# Side-chain swaps in a nanobody against a DUF2642 protein

The target was a DUF2642 domain-containing protein from a Syntrophomonadaceae bacterium.

Target sequence: MDGRRLFTLLLLLILIRSKSQPLPNPDLPPAPMKFGDHLLTLINHQVTVHTTSSSSFQGILTAVNPDFLTLSQRVNPPQAAFIPLHMIAAVTVSVPQLFSPE

Starting nanobody, numbered sequentially along the chain: EVQLVESGGGLVQPGGSLRLSCAASGFNVSWYDIAWFRQAPGKEREGVSGINTGRGTTYYADSVKGRFTISSDNAKNTVYLQMNSLRPEDTAVYYCAREDIVIYADGSVREMEYWGKGTLVTVSS

Predicted complex (target, then binder):
């Protein structure tokens, strides 16, 4: 499976989980993912991090822990940004098109 | 403000060529998947081609493979669709688009879409 198909499947899984939080049978699935759990699924993906102060940071998400996340920024020379989770309002991920990716 | 503006549409004979442009503003195209869609009269909108220059990936619908080429000029923040060997069935309004998933700190997730106004391509003798 090439990287675009894997990326598309991961983004679709995130979208399906958030949109399909129905009340299933008594063997209910786990509660909706917390913010940190969503971020873990995006490791190695391009993201934009939006802070509560309206600034934004773009990069590849390389690490997530309970206190902060790490972005690898595509600059010359390469740089890392460490962003405390409590400063983050949202994270944006670009979705590959819904037509057949082949 | 995120904006996408298509240009380059027009009337062309079958077998001809056109190049469409999608000029983006308010964001850097190299960090996002940008795609072309088209909608012919009486039909549903369909995906045509997509590009993410940051990942180095491109996508094509089966109906256009080998005839259409998507590319970008990141310095101009513009995505192109080169359309060759055009057929009457390629007649449509062509749109460029960006689709995002936004994950908020409270764990909620929303889908965001940005579309241009479209540019008409007519392939007719």
């Amino acid at each position: 499976m090439d990287g675009r198909r894997l990326f598309t499947l991961l983004l679709l899984l995130i979208l399906i989980r958030s949109k399909s939080q129905p009340l299933p049978n008594p063997d209910l699935p786990p509660a909706p993912m917390k913010f940190g759990d969503h971020l873990l699924t995006l490791i190695n993906h391009q993201v934009t991090v939006h802070t509560t102060s309206s600034s934004s940071f773009q990069g590849i998400l390389t690490a997530v822990n309970p206190d902060f996340l790490t972005l690898s920024q595509r600059v010359n020379p390469p740089q890392a940004a460490f962003i405390p989770l409590h400063m983050i309002a949202a994270v944006t991920v670009s979705v590959p098109q819904l037509f057949s990716p082949e | 403000e995120v904006q996408l503006v298509e240009s380059g549409g027009g009337l062309v004979q079958p077998g001809g060529s056109l190049r469409l442009s999608c000029a983006a503003s308010g964001f850097n195209v190299s960090w996002y998947d940008i795609a072309w869609f088209r909608q012919a009269p009486g039909k549903e909108r369909e995906g045509v081609s997509g590009i993410n220059t940051g990942r180095g990936t491109t996508y094509y619908a089966d109906s256009v493979k080998g005839r259409f080429t998507i590319s970008s000029d990141n310095a101009k923040n513009t995505v192109y669709l080169q359309m060759n060997s055009l057929r009457p069935e390629d007649t449509a309004v062509y749109y460029c688009a960006r689709e995002d998933i936004v994950i908020y700190a409270d764990g909620s997730v929303r889908e965001m879409e940005y579309w241009g106004k479209g540019t008409l391509v007519t392939v007719s003798s």

All structures and changes in binding were computed, and none was measured.

## The CDR loops along the target's C-terminal segment

The first mutant, D33N+E99H+V109L, was a predicted improvement on the starting binder. In CDR1, N33 kept the aspartate's contacts and added a hydrogen bond to the backbone of target S94. In CDR3, H99 retained backbone pairing with target V95 and gained a hydrogen bond to target Q97, while the longer L109 packed against target H38, which valine had only grazed. The pose also shifted, and no single swap could be credited. All three were carried forward.

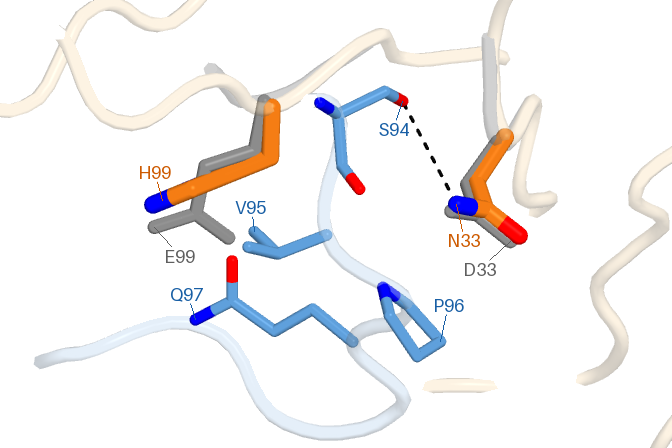
Binder swaps E99H and D33N beside target S94, V95, P96 and Q97, with the old binder laid onto the new pose, old side chains gray, new ones orange and target residues blue. The close-ups each come from a single predicted structure, whose polar contacts are dashed; a bond that most other predictions lack is treated as absent in the text.

Y32R+N33D+G54W greatly weakened predicted affinity and was discarded. Binder R32 kept a hydrogen bond to target T48 but lost the tyrosine's contacts with Q58 and S94, and binder D33 gave up part of the hydrogen bonding to S94. Binder W54 gained packing against target Q46, I60 and R74 in a shifted pose, apparently without offsetting the CDR1 losses.

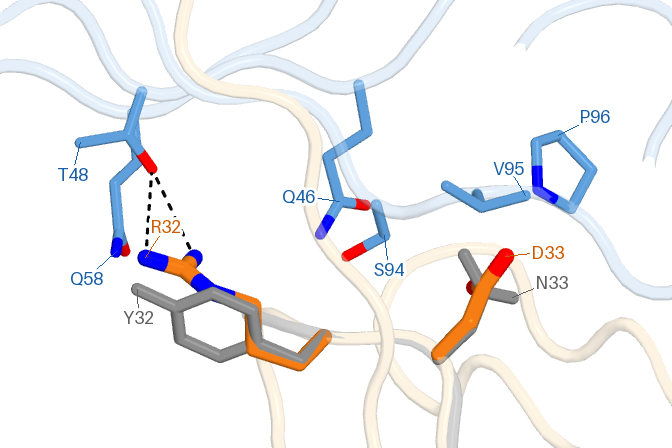
Binder swaps N33D and Y32R near target T48, Q58, S94 and P96.

Y59R was predicted to bind more tightly than the best design so far and was retained. This CDR2 tyrosine had lain against target P96 and L98. Arginine lay against target F99 instead and preserved a hydrogen bond to the Q97 backbone. Binder F37 and H99 lost some packing, so the contacts did not readily explain the gain.

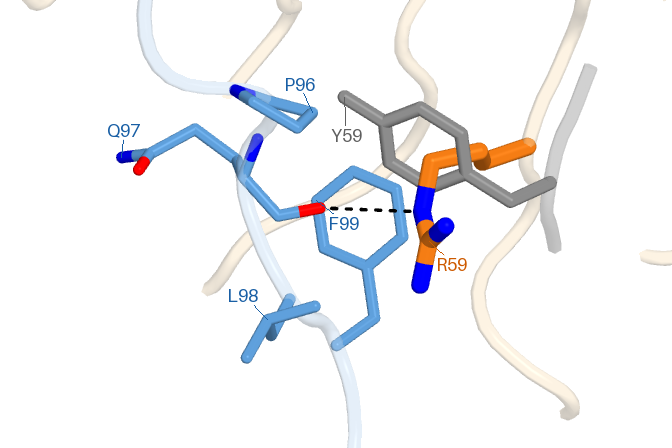
Binder swap Y59R beside target P96, Q97, L98 and F99.

D100I was predicted to weaken binding sharply, and the CDR3 aspartate stayed. Isoleucine extended the packing from target T92 to V93, but several CDR1 contacts disappeared, including a hydrogen bond from binder N33 to target S94. The aspartate may have helped to position the loops in a way that a hydrophobic side chain could not.

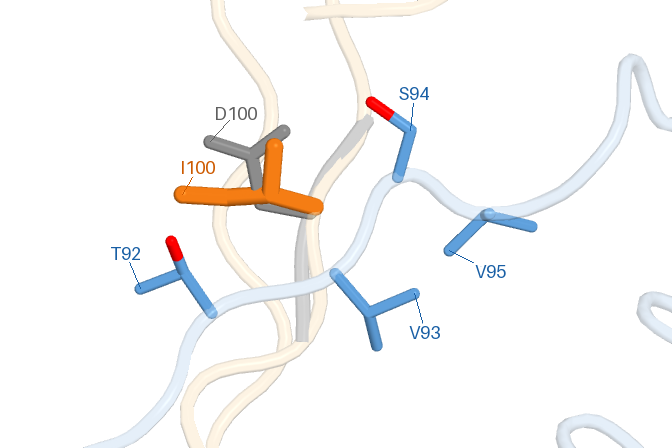
Binder swap D100I beside target T92, V93, S94 and V95.

S30N was a computed improvement on the best design so far and was carried forward. Serine and asparagine both hydrogen-bonded to target Q46 through the CDR1 backbone, and neighbouring binder W31 lost its packing against target R74. No new contact accounted for the result.

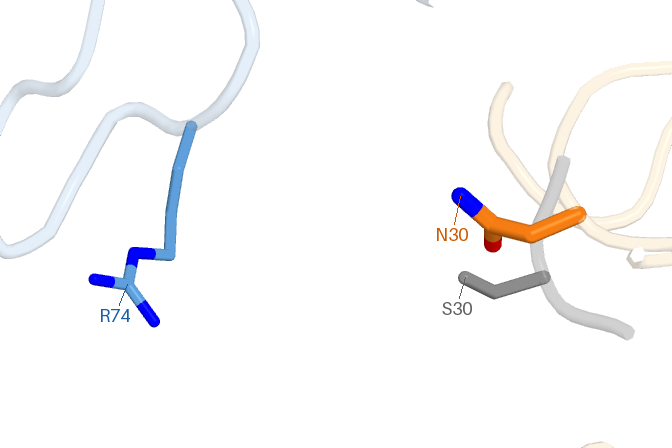
Binder swap S30N with target R74.

## CDR2 and the CDR3 strand

R55P+Y104L+E111R lowered modelled affinity and was not kept. Binder R55 had hydrogen-bonded to the backbone of target N44, whereas proline, which has no donor, only brushed target Q46. Binder L104 lost the tyrosine's packing against target A90, and binder R111 made only glancing contact with target S20 and Q21. The pose moved, and the individual costs could not be separated.

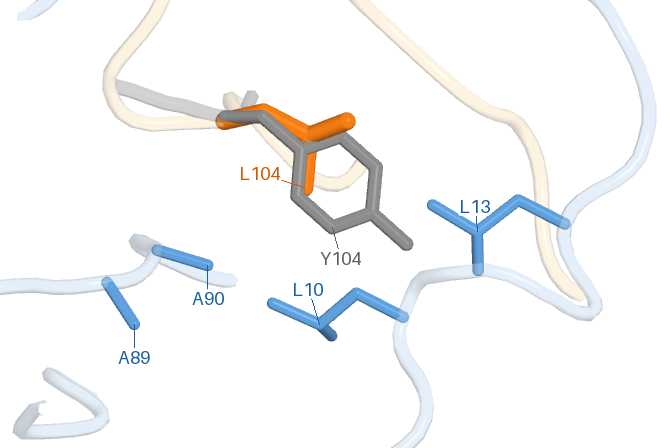
Binder swap Y104L with target L10, L13, A89 and A90.

In predicted binding, R59G was about level with the best design so far, and arginine was retained. It had rested on target L98 and F99 in that design, while glycine scarcely reached F99. This packing therefore seemed dispensable, and the earlier Y59R gain may have owed more to removing tyrosine than to adding arginine.

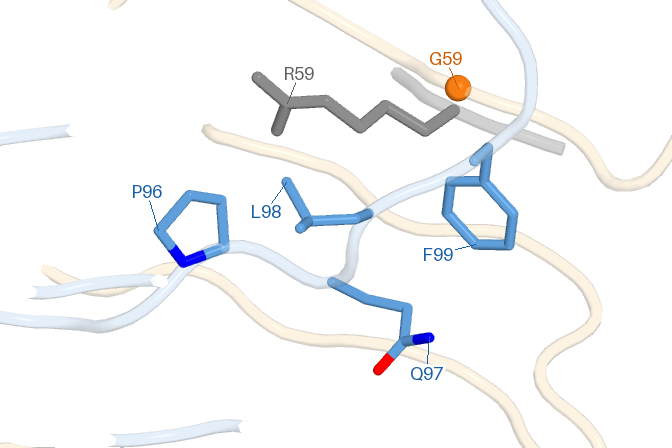
Binder swap R59G beside target P96, Q97, L98 and F99.

D100R was predicted to weaken binding severely and was rejected. The aspartate had packed against target T92, but the mutant could not be placed reliably on the target, leaving its contacts unknown. Together with D100I, this suggested a need for the aspartate's compact polar shape, its negative charge or both.

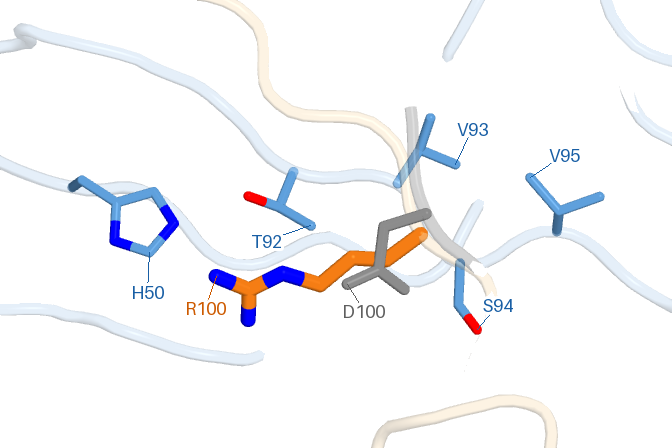
Binder swap D100R laid onto the earlier design's pose, near target H50, T92, V93 and S94.

A105S brought essentially no predicted change from the best design so far and was not adopted. Serine preserved the alanine's packing and backbone pairing with target A89 and also touched target F35. Such pairing uses main-chain atoms, which may explain why another small residue served equally well.

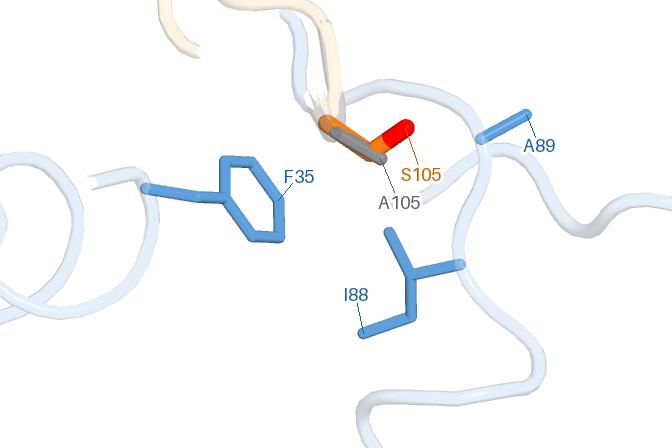
Binder swap A105S beside target F35, I88 and A89.

## CDR1 and the helix-facing side of CDR3

N30S+N33Q+L109F reduced predicted affinity and was set aside. Binder S30 made its backbone hydrogen bond to target R74 instead of Q46. The longer binder Q33 lost a hydrogen bond to target S94 and the packing against V95, although binder F109 reached target I14 as well as H38. Reversing S30N plausibly contributed, as may a poorer fit of glutamine.

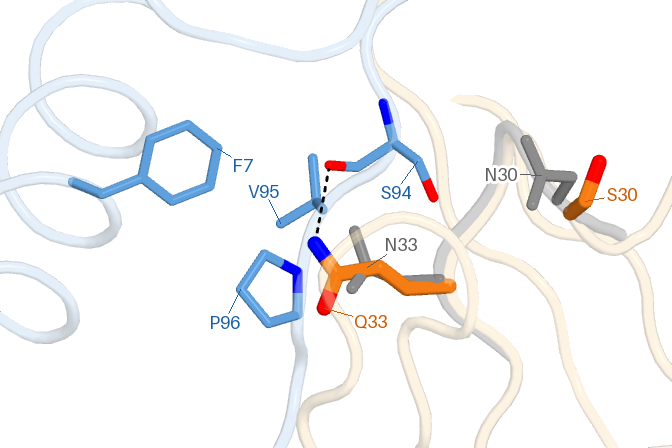
Binder swaps N33Q and N30S with target F7, S94, V95 and P96.

E111I was modelled as binding about as tightly as the best design so far, which stayed in place. Neither glutamate nor isoleucine made a lasting target contact from this CDR3 position, consistent with the charge mattering little there.

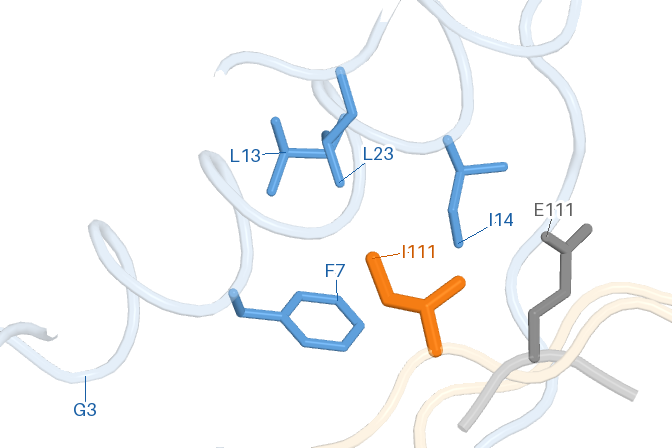
Binder swap E111I with target F7, L13, I14 and L23.

R59I+I101L+A105W was predicted to weaken binding and was dropped. Binder I59 lay against target Q97, L98 and F99, and binder W105 merely reproduced the alanine's contacts with target A89. Binder L101 kept its backbone pairing with target V93 but exchanged packing against L10, V93 and V95 for L11. Isoleucine's branching may have fitted this hydrophobic patch better, although I101L was not tested alone.

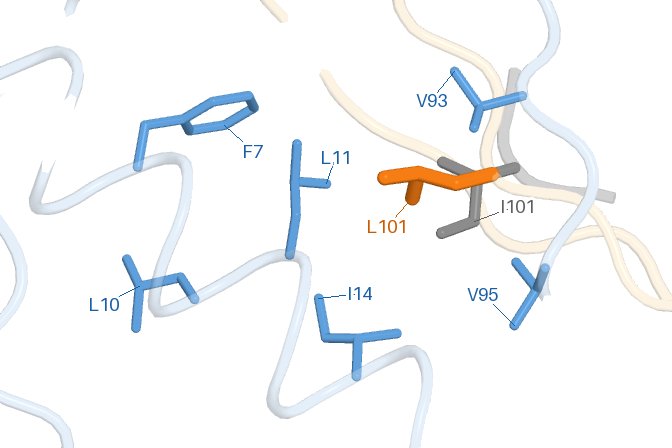
Binder swap I101L among target L10, L11, V93 and V95.

## CDR1 and CDR2 around target Q46 and T48

Y32R+G50L+N52F was a large predicted regression from the best design so far and was discarded. Binder Y32 had hydrogen-bonded to target T48 and leaned on S94, both of which arginine only skimmed. Binder F52 could not replace the asparagine's hydrogen bond to target Q46. In the shifted pose, binder L50 and F52 both packed against target P96, but this hydrophobic contact seemed a poor exchange for the polar ones.

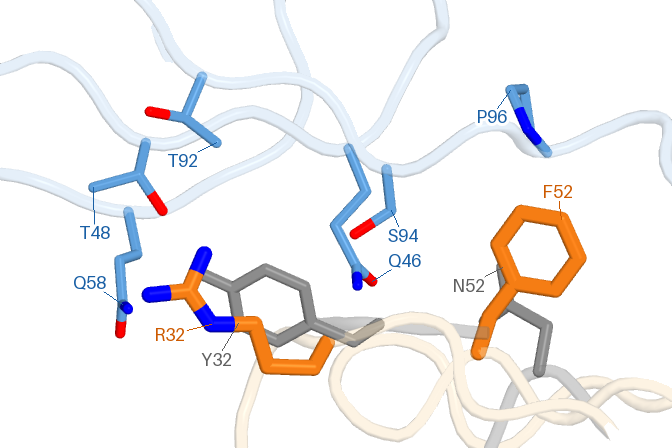
Binder swaps Y32R and N52F near target Q46, T48, S94 and P96.

Y32N alone greatly lowered computed affinity, so tyrosine was kept. The short asparagine lost the hydrogen bond to target T48 and hardly met S94, while binder N30 and N52 both lost their bonds to target Q46. Tyrosine probably supplied both reach and a rigid packing surface, a reading that also fitted the mutants containing Y32R.

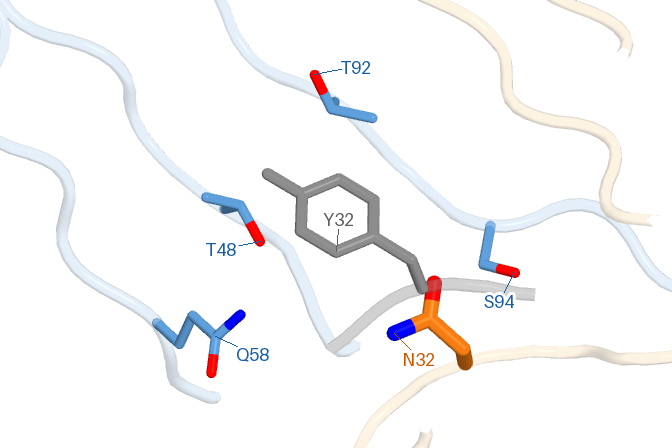
Binder swap Y32N near target T48, Q58, T92 and S94.

R55W was predicted to bind more loosely than the best design so far and was not kept. Tryptophan gave up the hydrogen bond to the target N44 backbone, bonding to target Q46 and packing against Q46 and I60 instead. Proline had also lost the N44 bond, suggesting that this contact or the arginine's charge mattered more than added packing.

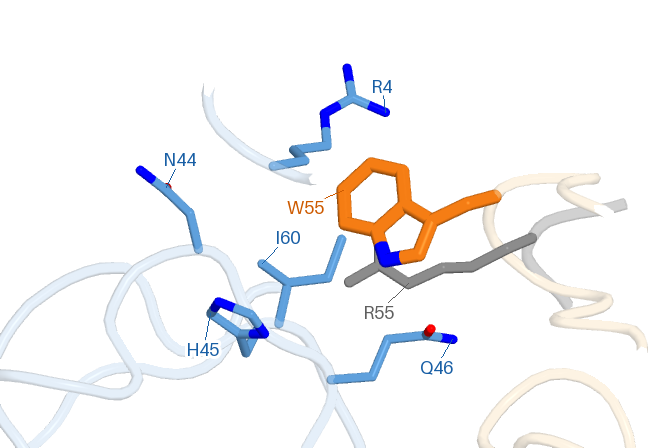
Binder swap R55W beside target N44, H45, Q46 and I60.

## CDR3 near target H38 and T92, and the CDR2 edge

I103Y was predicted to leave binding about unchanged, and isoleucine was retained. Tyrosine kept the backbone pairing with target V91 and the packing against H38 and L42, while trading target F35 for V93. Binder A105 picked up F35 and binder I101 lost its packing against V93, so the contacts appeared to be largely redistributed.

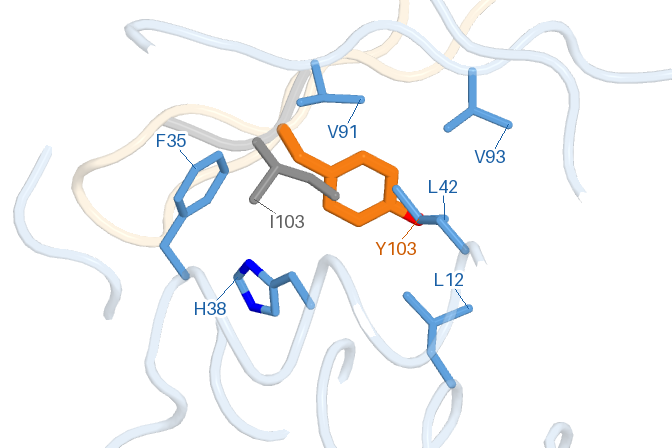
Binder swap I103Y among target F35, H38, L42, V91 and V93.

N30S+R59Y+D100Q was a large computed step back from the best design so far and was rejected. No dependable pose emerged, so the former contacts with target Q46, L98, F99 and T92 could not be compared. The mutant undid two favorable swaps and removed the sensitive aspartate, and any of these changes could have contributed.

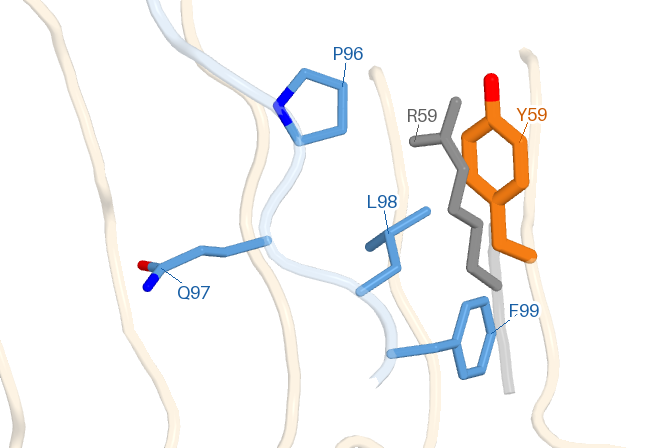
Binder swap R59Y with target P96, Q97, L98 and F99.

L109Y left predicted affinity much as it was, and leucine stayed. Tyrosine lay against target L12 and I16 in place of H38, and binder I101 lost its packing against target V93. One patch of contact apparently substituted for another without net benefit.

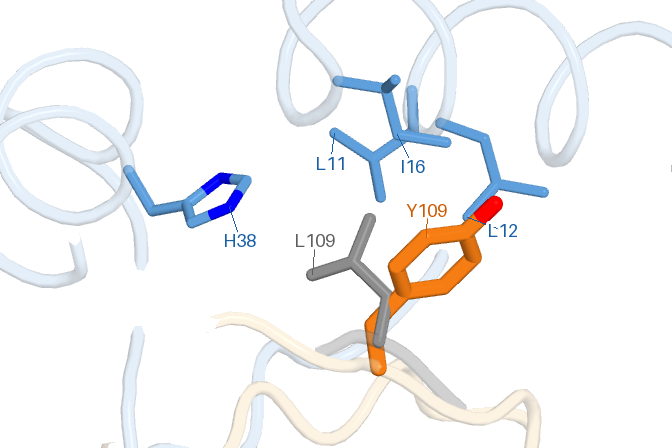
Binder swap L109Y with target L11, L12, I16 and H38.

## The whole interface

The best design overall was S30N+D33N+Y59R+E99H+V109L. It was predicted to bind far better than the starting nanobody, and its interface was modelled with confidence.

Final sequence: EVQLVESGGGLVQPGGSLRLSCAASGFNVNWYNIAWFRQAPGKEREGVSGINTGRGTTRYADSVKGRFTISSDNAKNTVYLQMNSLRPEDTAVYYCARHDIVIYADGSLREMEYWGKGTLVTVSS

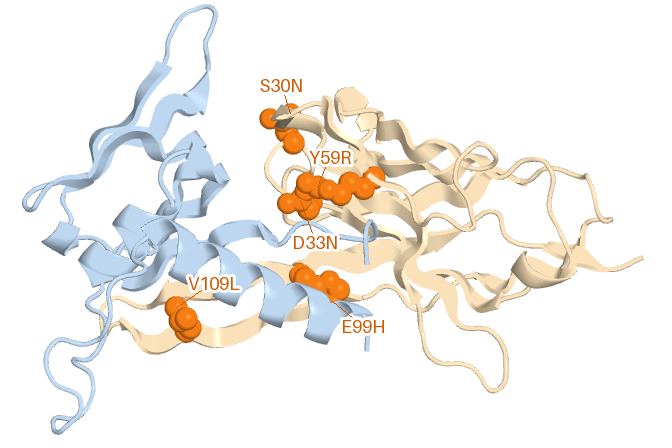
The final complex, with the target pale blue, the binder pale orange and the side chains that differ from the start shown as orange spheres.

The predictions favored a binder whose CDR3 ran alongside a target strand, with binder H99, I101, I103 and A105 pairing backbone to backbone with target V95, V93, V91 and A89, respectively. Hydrophobic side chains at binder positions 101, 103 and 109 covered the adjoining surface. Isoleucine remained the safest choice at 101, while 103 and 109 tolerated tyrosine and 105 tolerated serine. Binder D100 was strongly favored despite its modest contact with target T92, as both hydrophobic and positively charged replacements fared far worse.

In CDR1 and CDR2, the predictions favored well-placed hydrogen-bonding groups: binder Y32 against target T48 and S94, binder R55 reaching the target N44 backbone, and binder N30 beside target Q46. Binder N33 and N52 fitted the same pattern, although they, like H99 and L109, drew their support from combined swaps. Binder position 59 accepted arginine or glycine, with tyrosine less favorable than arginine, and isoleucine at 111 offered no gain. The changes to avoid, on these predictions, were replacing binder Y32 or D100 and trading the polar contacts of CDR2 for bulky hydrophobic packing.